# Side-chain swaps in a minibinder against an OsmC family protein

The target is an OsmC family protein from Desulfatibacillum.

Target sequence: MQEDSQEMTVEVIQVETLVRPGENRRIIAQGRGHEIVMDMKKEMMGDDSGPTPPELLAMALGGCMVNIARIMMEQKGVKLNGLQVGVSGPIDPSKAMGLESSNPTGFVGLAIHVKLDADLPEVERQSFEQELCKRCALCDTIANPAPLDIQFGWNS

Starting binder sequence: GVENAKEKIDASIEFLGKLEGVENEEALKRFYSSLQLEGLSIEELEEIYEHASEKAEELKESGESPNEELVAKALAEAAKEELEKKKQ

The predicted pose of the binder on its target:
């Protein structure tokens, strides 16, 4: 009996969400009993009552980086005195709105800026940075795009 | 209400005026009609038509923001068309 078949007992966590329209331009997203409200900016005729879908993607990416960095510092026994992750990138709404554009529909790119304040020795910092980028699940999902299976149903 | 819509309109005119596709009047009219105008009352639409028309005239007279003028005119036309639809 191979060790690989026994290692197949590692549990794969299922992520499930349901997303529906709310009032005006709001979007109500739910999963595991939690709720997030998204909206459109005022310049897109929304009420700006929550993050836009692209902003929520950026927030999720930053949150993943925060989570992994904290875990890695704990594993090294290093006190983390400060941590900030900024995520930004240009996105042109033209094509989504049905307007012509030379830009793509999605993000042109994403920039992630990580600011760390920890007593990690300088010689270990480059290795830490490289490992953090490899261990971030959402960085991996975006950089090595997961396949999309999109299915449609009509007439309620 | 109407004051909130006017604030959003002013912000959208400035923003949409920066886009490459701003000269596509029909797409701009569809954006405004489909997202905001369809659910408004006749009174609300009249306020928006007046606001967008005044903005378009201000931008025309200044001459500084021709793309924003195009957006404001498209909005005024969308509001006018929606008014005509509701008054039938």
């Amino acid at each position: 009996m191979q060790e690989d078949s026994q290692e197949m007992t590692v549990e794969v966590i299922q992520v499930e969400t349901l997303v529906r329209p709310g009032e005006n331009r709001r979007i109500i997203a739910q999963g595991r009993g939690h709720e997030i409200v998204m909206d459109m900016k005022k310049e897109m005729m929304g009420d700006d009552s929550g993050p836009t879908p692209p902003e929520l993607l950026a927030m999720a990416l930053g949150g993943c980086m925060v989570n992994i960095a904290r875990i890695m510092m704990e594993q090294k026994g290093v006190k983390l005195n400060g941590l900030q992750v900024g995520v930004s990138g240009p996105i042109d709404p033209s094509k989504a709105m049905g307007l012509e554009s030379s830009n793509p529909t999605g993000f042109v790119g994403l920039a992630i800026h990580v600011k760390l304040d920890a007593d990690l020795p300088e010689v270990e910092r480059q290795s830490f940075e490289q490992e953090l980028c490899k261990r971030c699940a959402l960085c991996d999902t975006i950089a090595n795009p997961a396949p999309l299976d999109i299915q449609f149903g009509w007439n309620s | 209400g109407v004051e909130n819509a006017k604030e959003k309109i002013d912000a959208s005119i400035e923003f949409l005026g920066k886009l490459e596709g701003v000269e596509n009047e029909e797409a701009l009219k569809r954006f405004y009609s489909s997202l905001q105008l369809e659910g408004l009352s006749i009174e609300e639409l009249e306020e928006i038509y007046e606001h967008a028309s005044e903005k378009a005239e201000e931008l025309k007279e200044s001459g500084e923001s021709p793309n924003e003028e195009l957006v404001a005119k498209a909005l005024a036309e969308a509001a006018k068309e929606e008014l005509e639809k509701k008054k039938q």

Nothing here was measured: every structure and outcome comes from a computational prediction.

Mutant 1. Swapping binder Phe31 to Trp and Leu35 to Met, both in helix 2, is predicted to improve binding. Trp31 keeps the phenylalanine's contacts with target Met44 and Met97 and also reaches Met40. Met35 retains the backbone hydrogen bond to target Arg25 and adds packing against Arg25, Met40 and Met45, while binder Ser34 gains a backbone hydrogen bond to Arg25. A broader ring and a flexible nonpolar chain plausibly suit this methionine-rich surface, though their effects cannot be separated. This mutant becomes the current lead.

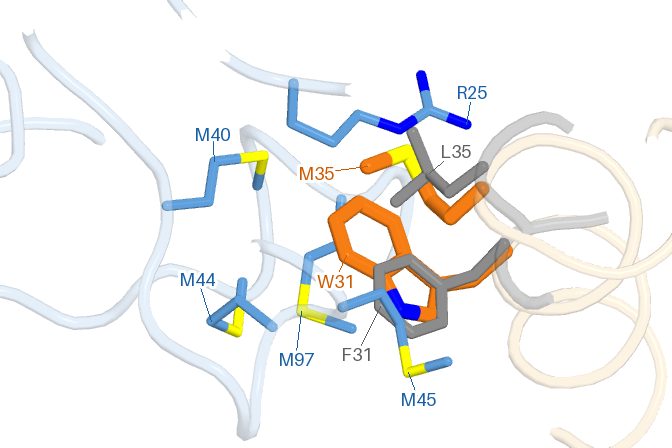
Phe31 to Trp and Leu35 to Met with target Arg25, Met40, Met44, Met45 and Met97; old side chains are gray, new ones orange and target residues blue. Throughout, dashed lines are the polar contacts of just the one model drawn; the text counts only contacts that most of the models share.

Mutant 2. Binder Lys8 to Trp, in helix 1, is predicted to impair binding severely. The lysine lies along target Lys42, Met45 and Gly46 and forms a salt bridge with Asp47. With tryptophan, the binder cannot be placed reliably on the target. A bulky neutral ring probably fits poorly where a slender, charged chain sat.

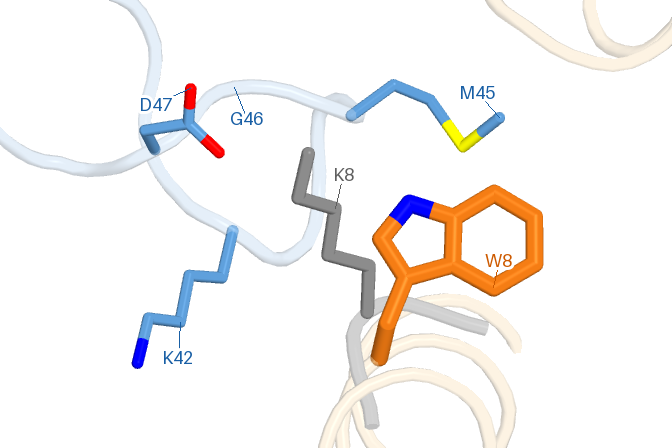
Lys8 to Trp with target Lys42, Met45, Gly46 and Asp47.

Mutant 3. Binder Lys8 to Tyr comes out far behind the current lead in the prediction. Again no trustworthy complex emerges. Tyrosine can donate a hydrogen bond, but it lacks the positive charge that pairs with target Asp47, and its rigid ring may share tryptophan's problem of shape.

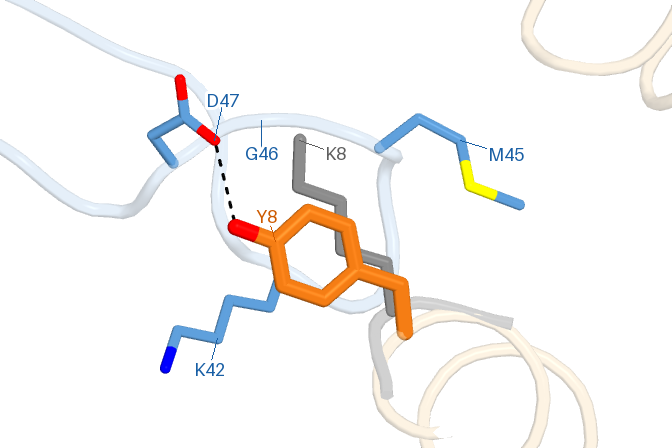
Lys8 to Tyr with target Lys42, Met45, Gly46 and Asp47.

Mutant 4. Binder Ala11 to Leu in helix 1, with Asn24 to Asp in a loop, is predicted to be helpful. Alanine touched only target Glu43, whereas leucine also reaches Lys42, probably resting on the nonpolar stems of these charged residues. Binder Lys8 gains a hydrogen bond to the backbone of target Gly46. Position 24 only grazes target Leu99 before and after, so the contacts point toward Leu11 without isolating it. Both swaps are carried forward.

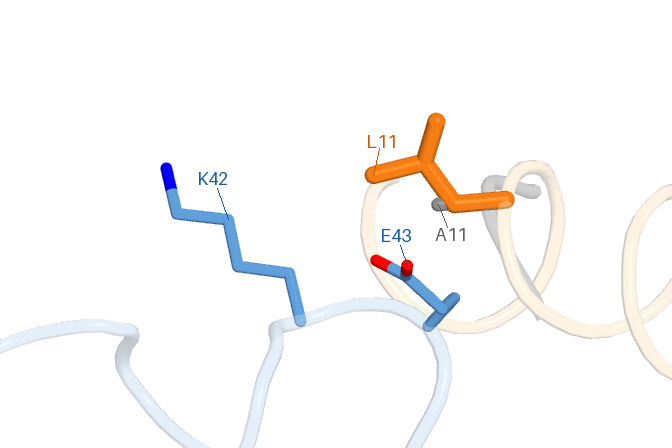
Ala11 to Leu with target Lys42 and Glu43.

Mutant 5. Binder Gln36 to Leu, in helix 2, comes out ahead in the prediction. Both side chains rest against target Met45, and binder Trp31 loses its contact with Met40. The gain therefore may reflect a better chemical match, with a hydrocarbon replacing a polar amide beside the methionine. Leu36 joins the current lead.

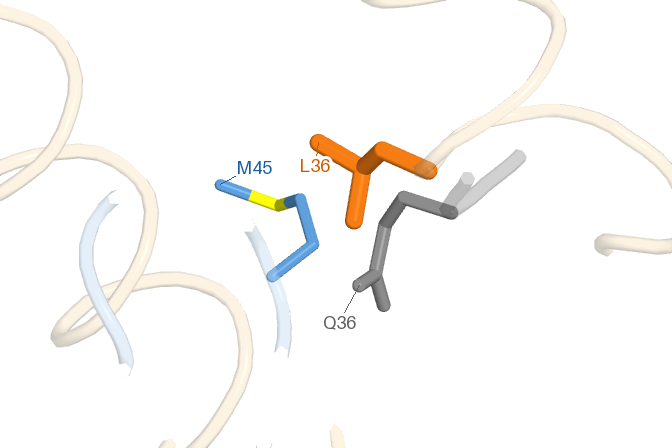
Gln36 to Leu with target Met45.

Mutant 6. Together, binder Asn4 to Asp, Glu14 to Lys and Leu16 to Val, all in helix 1, are predicted to improve binding. Asp4 brings a negative charge near target Asp47, position 14 still makes no lasting target contact, and Val16 only brushes target Met97, against which leucine packed. Binder Ser12 does gain a hydrogen bond to the backbone of target Glu43, but the contacts otherwise leave the result unexplained. All three swaps enter the current lead.

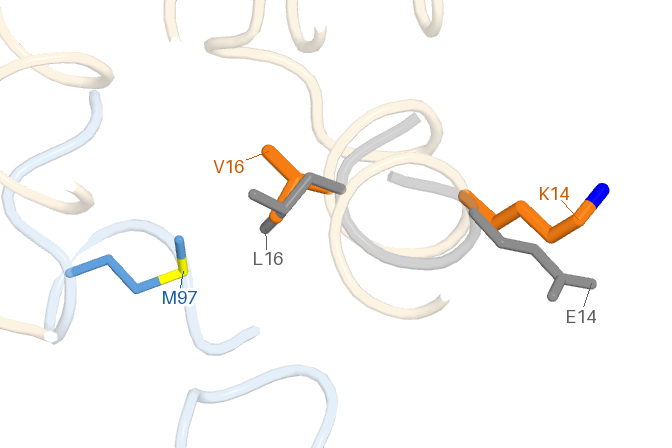
Leu16 to Val and Glu14 to Lys with target Met97.

Mutant 7. Binder Ser12 to Tyr in helix 1 and Leu28 to Phe in helix 2 are predicted to be very harmful as a pair. In the current lead, Ser12 sits against target Glu43 and Leu28 against Leu99. The mutant has no dependable bound arrangement. Either ring may be too large for its site.

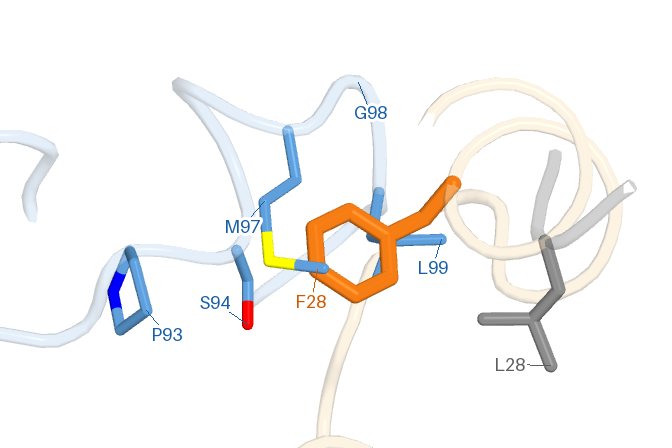
Leu28 to Phe, overlaid on the current lead's pose, with target Pro93, Ser94, Met97, Gly98 and Leu99.

Mutant 8. With binder Phe15 to Asn in helix 1 and Trp31 to Leu, the design falls far behind in the prediction. Phe15 covered target Glu43, Met44 and Pro93, but asparagine keeps only Glu43. Leu31 holds target Met97 and lets go of Met44. Binder Met35 shifts its packing from Arg25 to Met44, Leu19 trades Met97 for Pro93, and Ser34 loses its bond to Arg25. Removing both rings likely leaves the nonpolar patch around Met44 poorly covered.

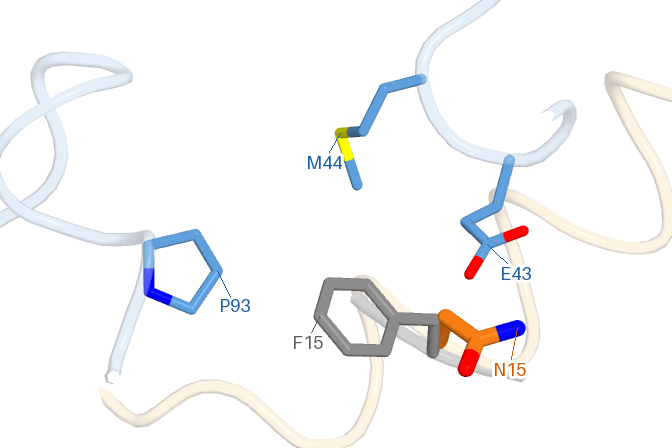
Phe15 to Asn with target Glu43, Met44 and Pro93.

Mutant 9. Binder Ser12 to Asn with Val16 to Ala is predicted to impair binding. Asn12 preserves the hydrogen bond to the target Glu43 backbone but packs against Met45 instead of Glu43, and Ala16 loses the light touch on Met97. Binder Ala27, Trp31 and Tyr32 pick up target Leu99, Met40 and Met45, respectively. The contacts do not clearly account for the decline, and they show that added contacts need not mean a better design.

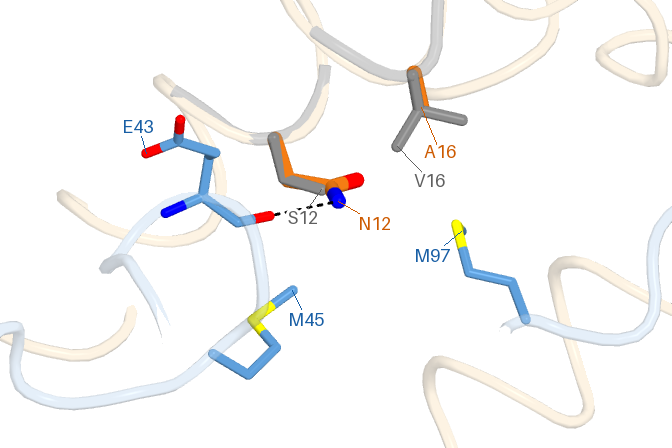
Ser12 to Asn and Val16 to Ala with target Glu43, Met45 and Met97.

Mutant 10. Changing binder Glu7 to Asp, Lys8 to Arg and Leu11 to Ala, all in helix 1, is predicted to be very harmful. Arg8 reproduces the lysine's contacts, including the salt bridge to target Asp47. However, the shorter Asp7 loses the salt bridge to target Lys42, and Ala11 no longer reaches that residue either. Releasing Lys42 is a plausible cause, although arginine is not tested alone.

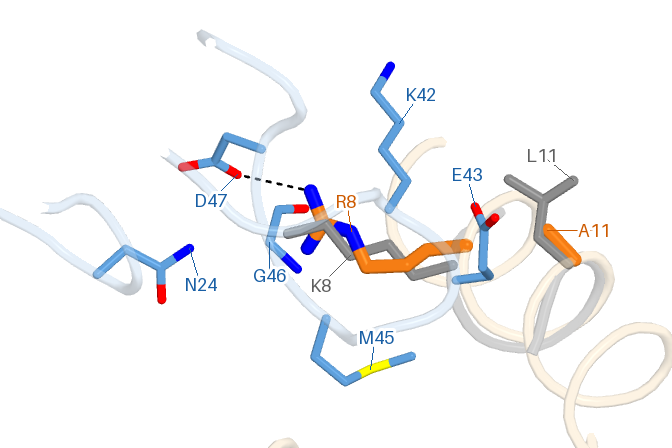
Lys8 to Arg and Leu11 to Ala with target Asn24, Lys42, Glu43, Met45, Gly46 and Asp47.

Mutant 11. Binder Lys8 to Gln with Ser12 to Gln is predicted to impair binding greatly. Gln8 merely skims target Lys42 and Met45, giving up the Gly46 hydrogen bond and the Asp47 salt bridge. Gln12 still bonds to the target Glu43 backbone but no longer packs there. Binder Glu7 and Ser34 also lose their links to Lys42 and Arg25. New nonpolar contacts elsewhere apparently cannot replace this polar network.

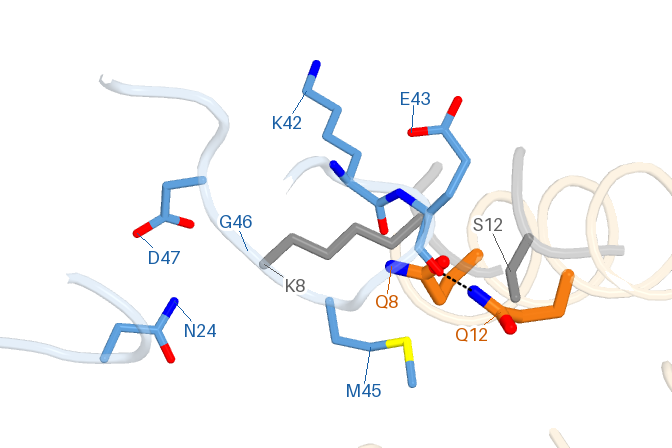
Lys8 to Gln and Ser12 to Gln with target Asn24, Lys42, Glu43, Met45, Gly46 and Asp47.

Mutant 12. The combination of binder Ser12 to Asn, Phe15 to Ile and Met35 to Asp comes out far behind in the prediction. Asn12 keeps only its hydrogen bond to target Glu43, and Ile15 misses Met44 and Pro93. Asp35 retains the backbone bond to target Arg25 but forms no salt bridge, and the packing against Arg25, Met40 and Met45 disappears. The links from binder Glu7 and Ser34 go too. Lost nonpolar coverage probably contributes, but no single swap can be blamed.

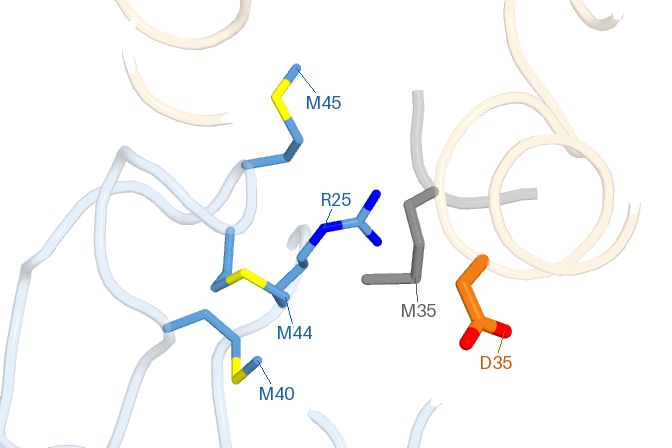
Met35 to Asp with target Arg25, Met40, Met44 and Met45.

Mutant 13. Binder Glu20 to Arg, in the loop after helix 1, is predicted to be harmful. Glutamate hydrogen-bonds to both the backbone and side chain of target Ser102, while arginine makes only glancing contact with Ser102 and Asn103. The site seems to need a hydrogen-bond acceptor, a role arginine's side chain cannot fill.

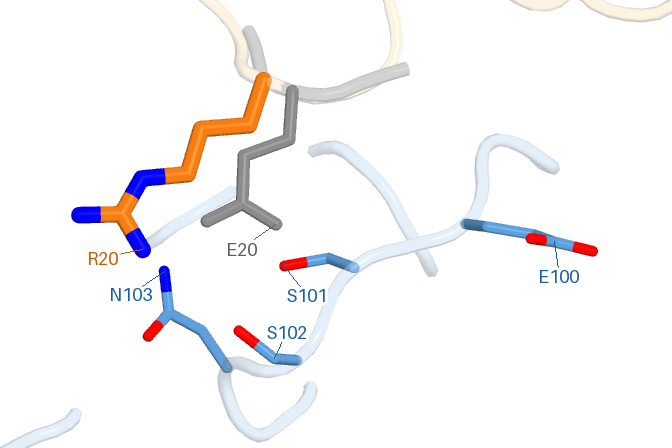
Glu20 to Arg with target Glu100, Ser101, Ser102 and Asn103.

Mutant 14. The prediction puts binder Leu11 to Asn behind the current lead. Like alanine, asparagine touches target Glu43 but not Lys42. This lone swap supports the inference that position 11 benefits from a nonpolar side chain large enough to span both.

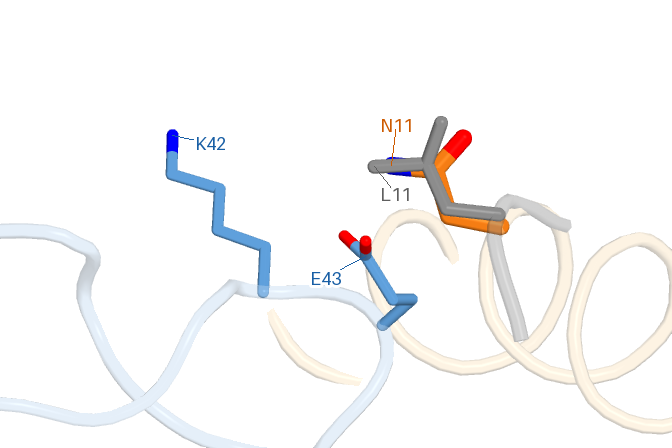
Leu11 to Asn with target Lys42 and Glu43.

Mutant 15. Binder Leu28 to Lys is predicted to impair binding sharply. Leucine packs against target Leu99, whereas lysine finds no steady partner, and binder Ser34 loses its bond to Arg25. A charged side chain is probably a poor substitute in this leucine-to-leucine contact.

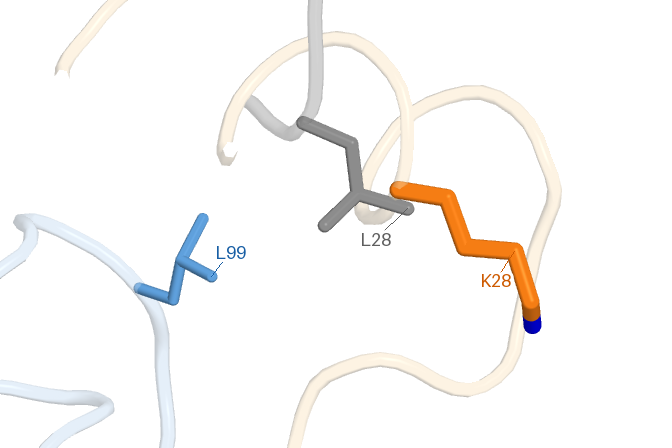
Leu28 to Lys with target Leu99.

Mutant 16. Binder Lys8 to Pro with Ser12 to Val is predicted to be very harmful. No reliable complex is obtained. Proline removes the charge that meets target Asp47 and may distort helix 1, while valine lacks the hydroxyl that serine offers beside target Glu43.

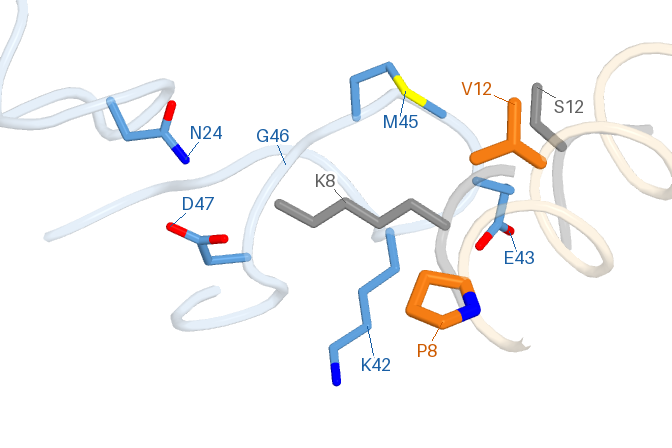
Lys8 to Pro and Ser12 to Val, overlaid on the current lead's pose, with target Asn24, Lys42, Glu43, Met45, Gly46 and Asp47.

The best design overall is mutant 6, which also carries the swaps from mutants 1, 4 and 5. It comes out far ahead of the start in the prediction, with a confidently modelled interface.

Final binder sequence: GVEDAKEKIDLSIKFVGKLEGVEDEEALKRWYSSMLLEGLSIEELEEIYEHASEKAEELKESGESPNEELVAKALAEAAKEELEKKKQ

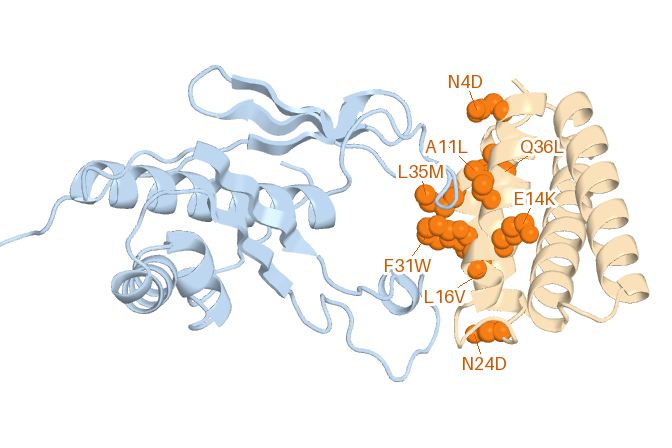
The final complex, with the target pale blue, the binder pale orange and side chains that differ from the start as orange spheres.

Against target Lys42 through Asp47, the predictions favor complementary charges with enough reach: binder Glu7 for Lys42 and Lys8 for Asp47. Beside them, they favor a nonpolar Leu11 and a small, hydrogen-bonding Ser12, though position 12 is never changed alone. Over the target's methionines and Pro93, they favor aromatic rings at binder positions 15 and 31, with nonpolar Met35 and Leu36 and backbone bonds from positions 34 and 35 to target Arg25. Binder Leu19 on target Met97, Leu28 on Leu99 and the acceptor Glu20 at Ser102 complete the interface. The predictions argue against aromatic rings at position 8, asparagine at 11 and positive charges at 20 or 28. Less certainly, since those swaps come in groups, they also disfavor larger side chains at 12 and smaller ones at 7, 15, 31 or 35.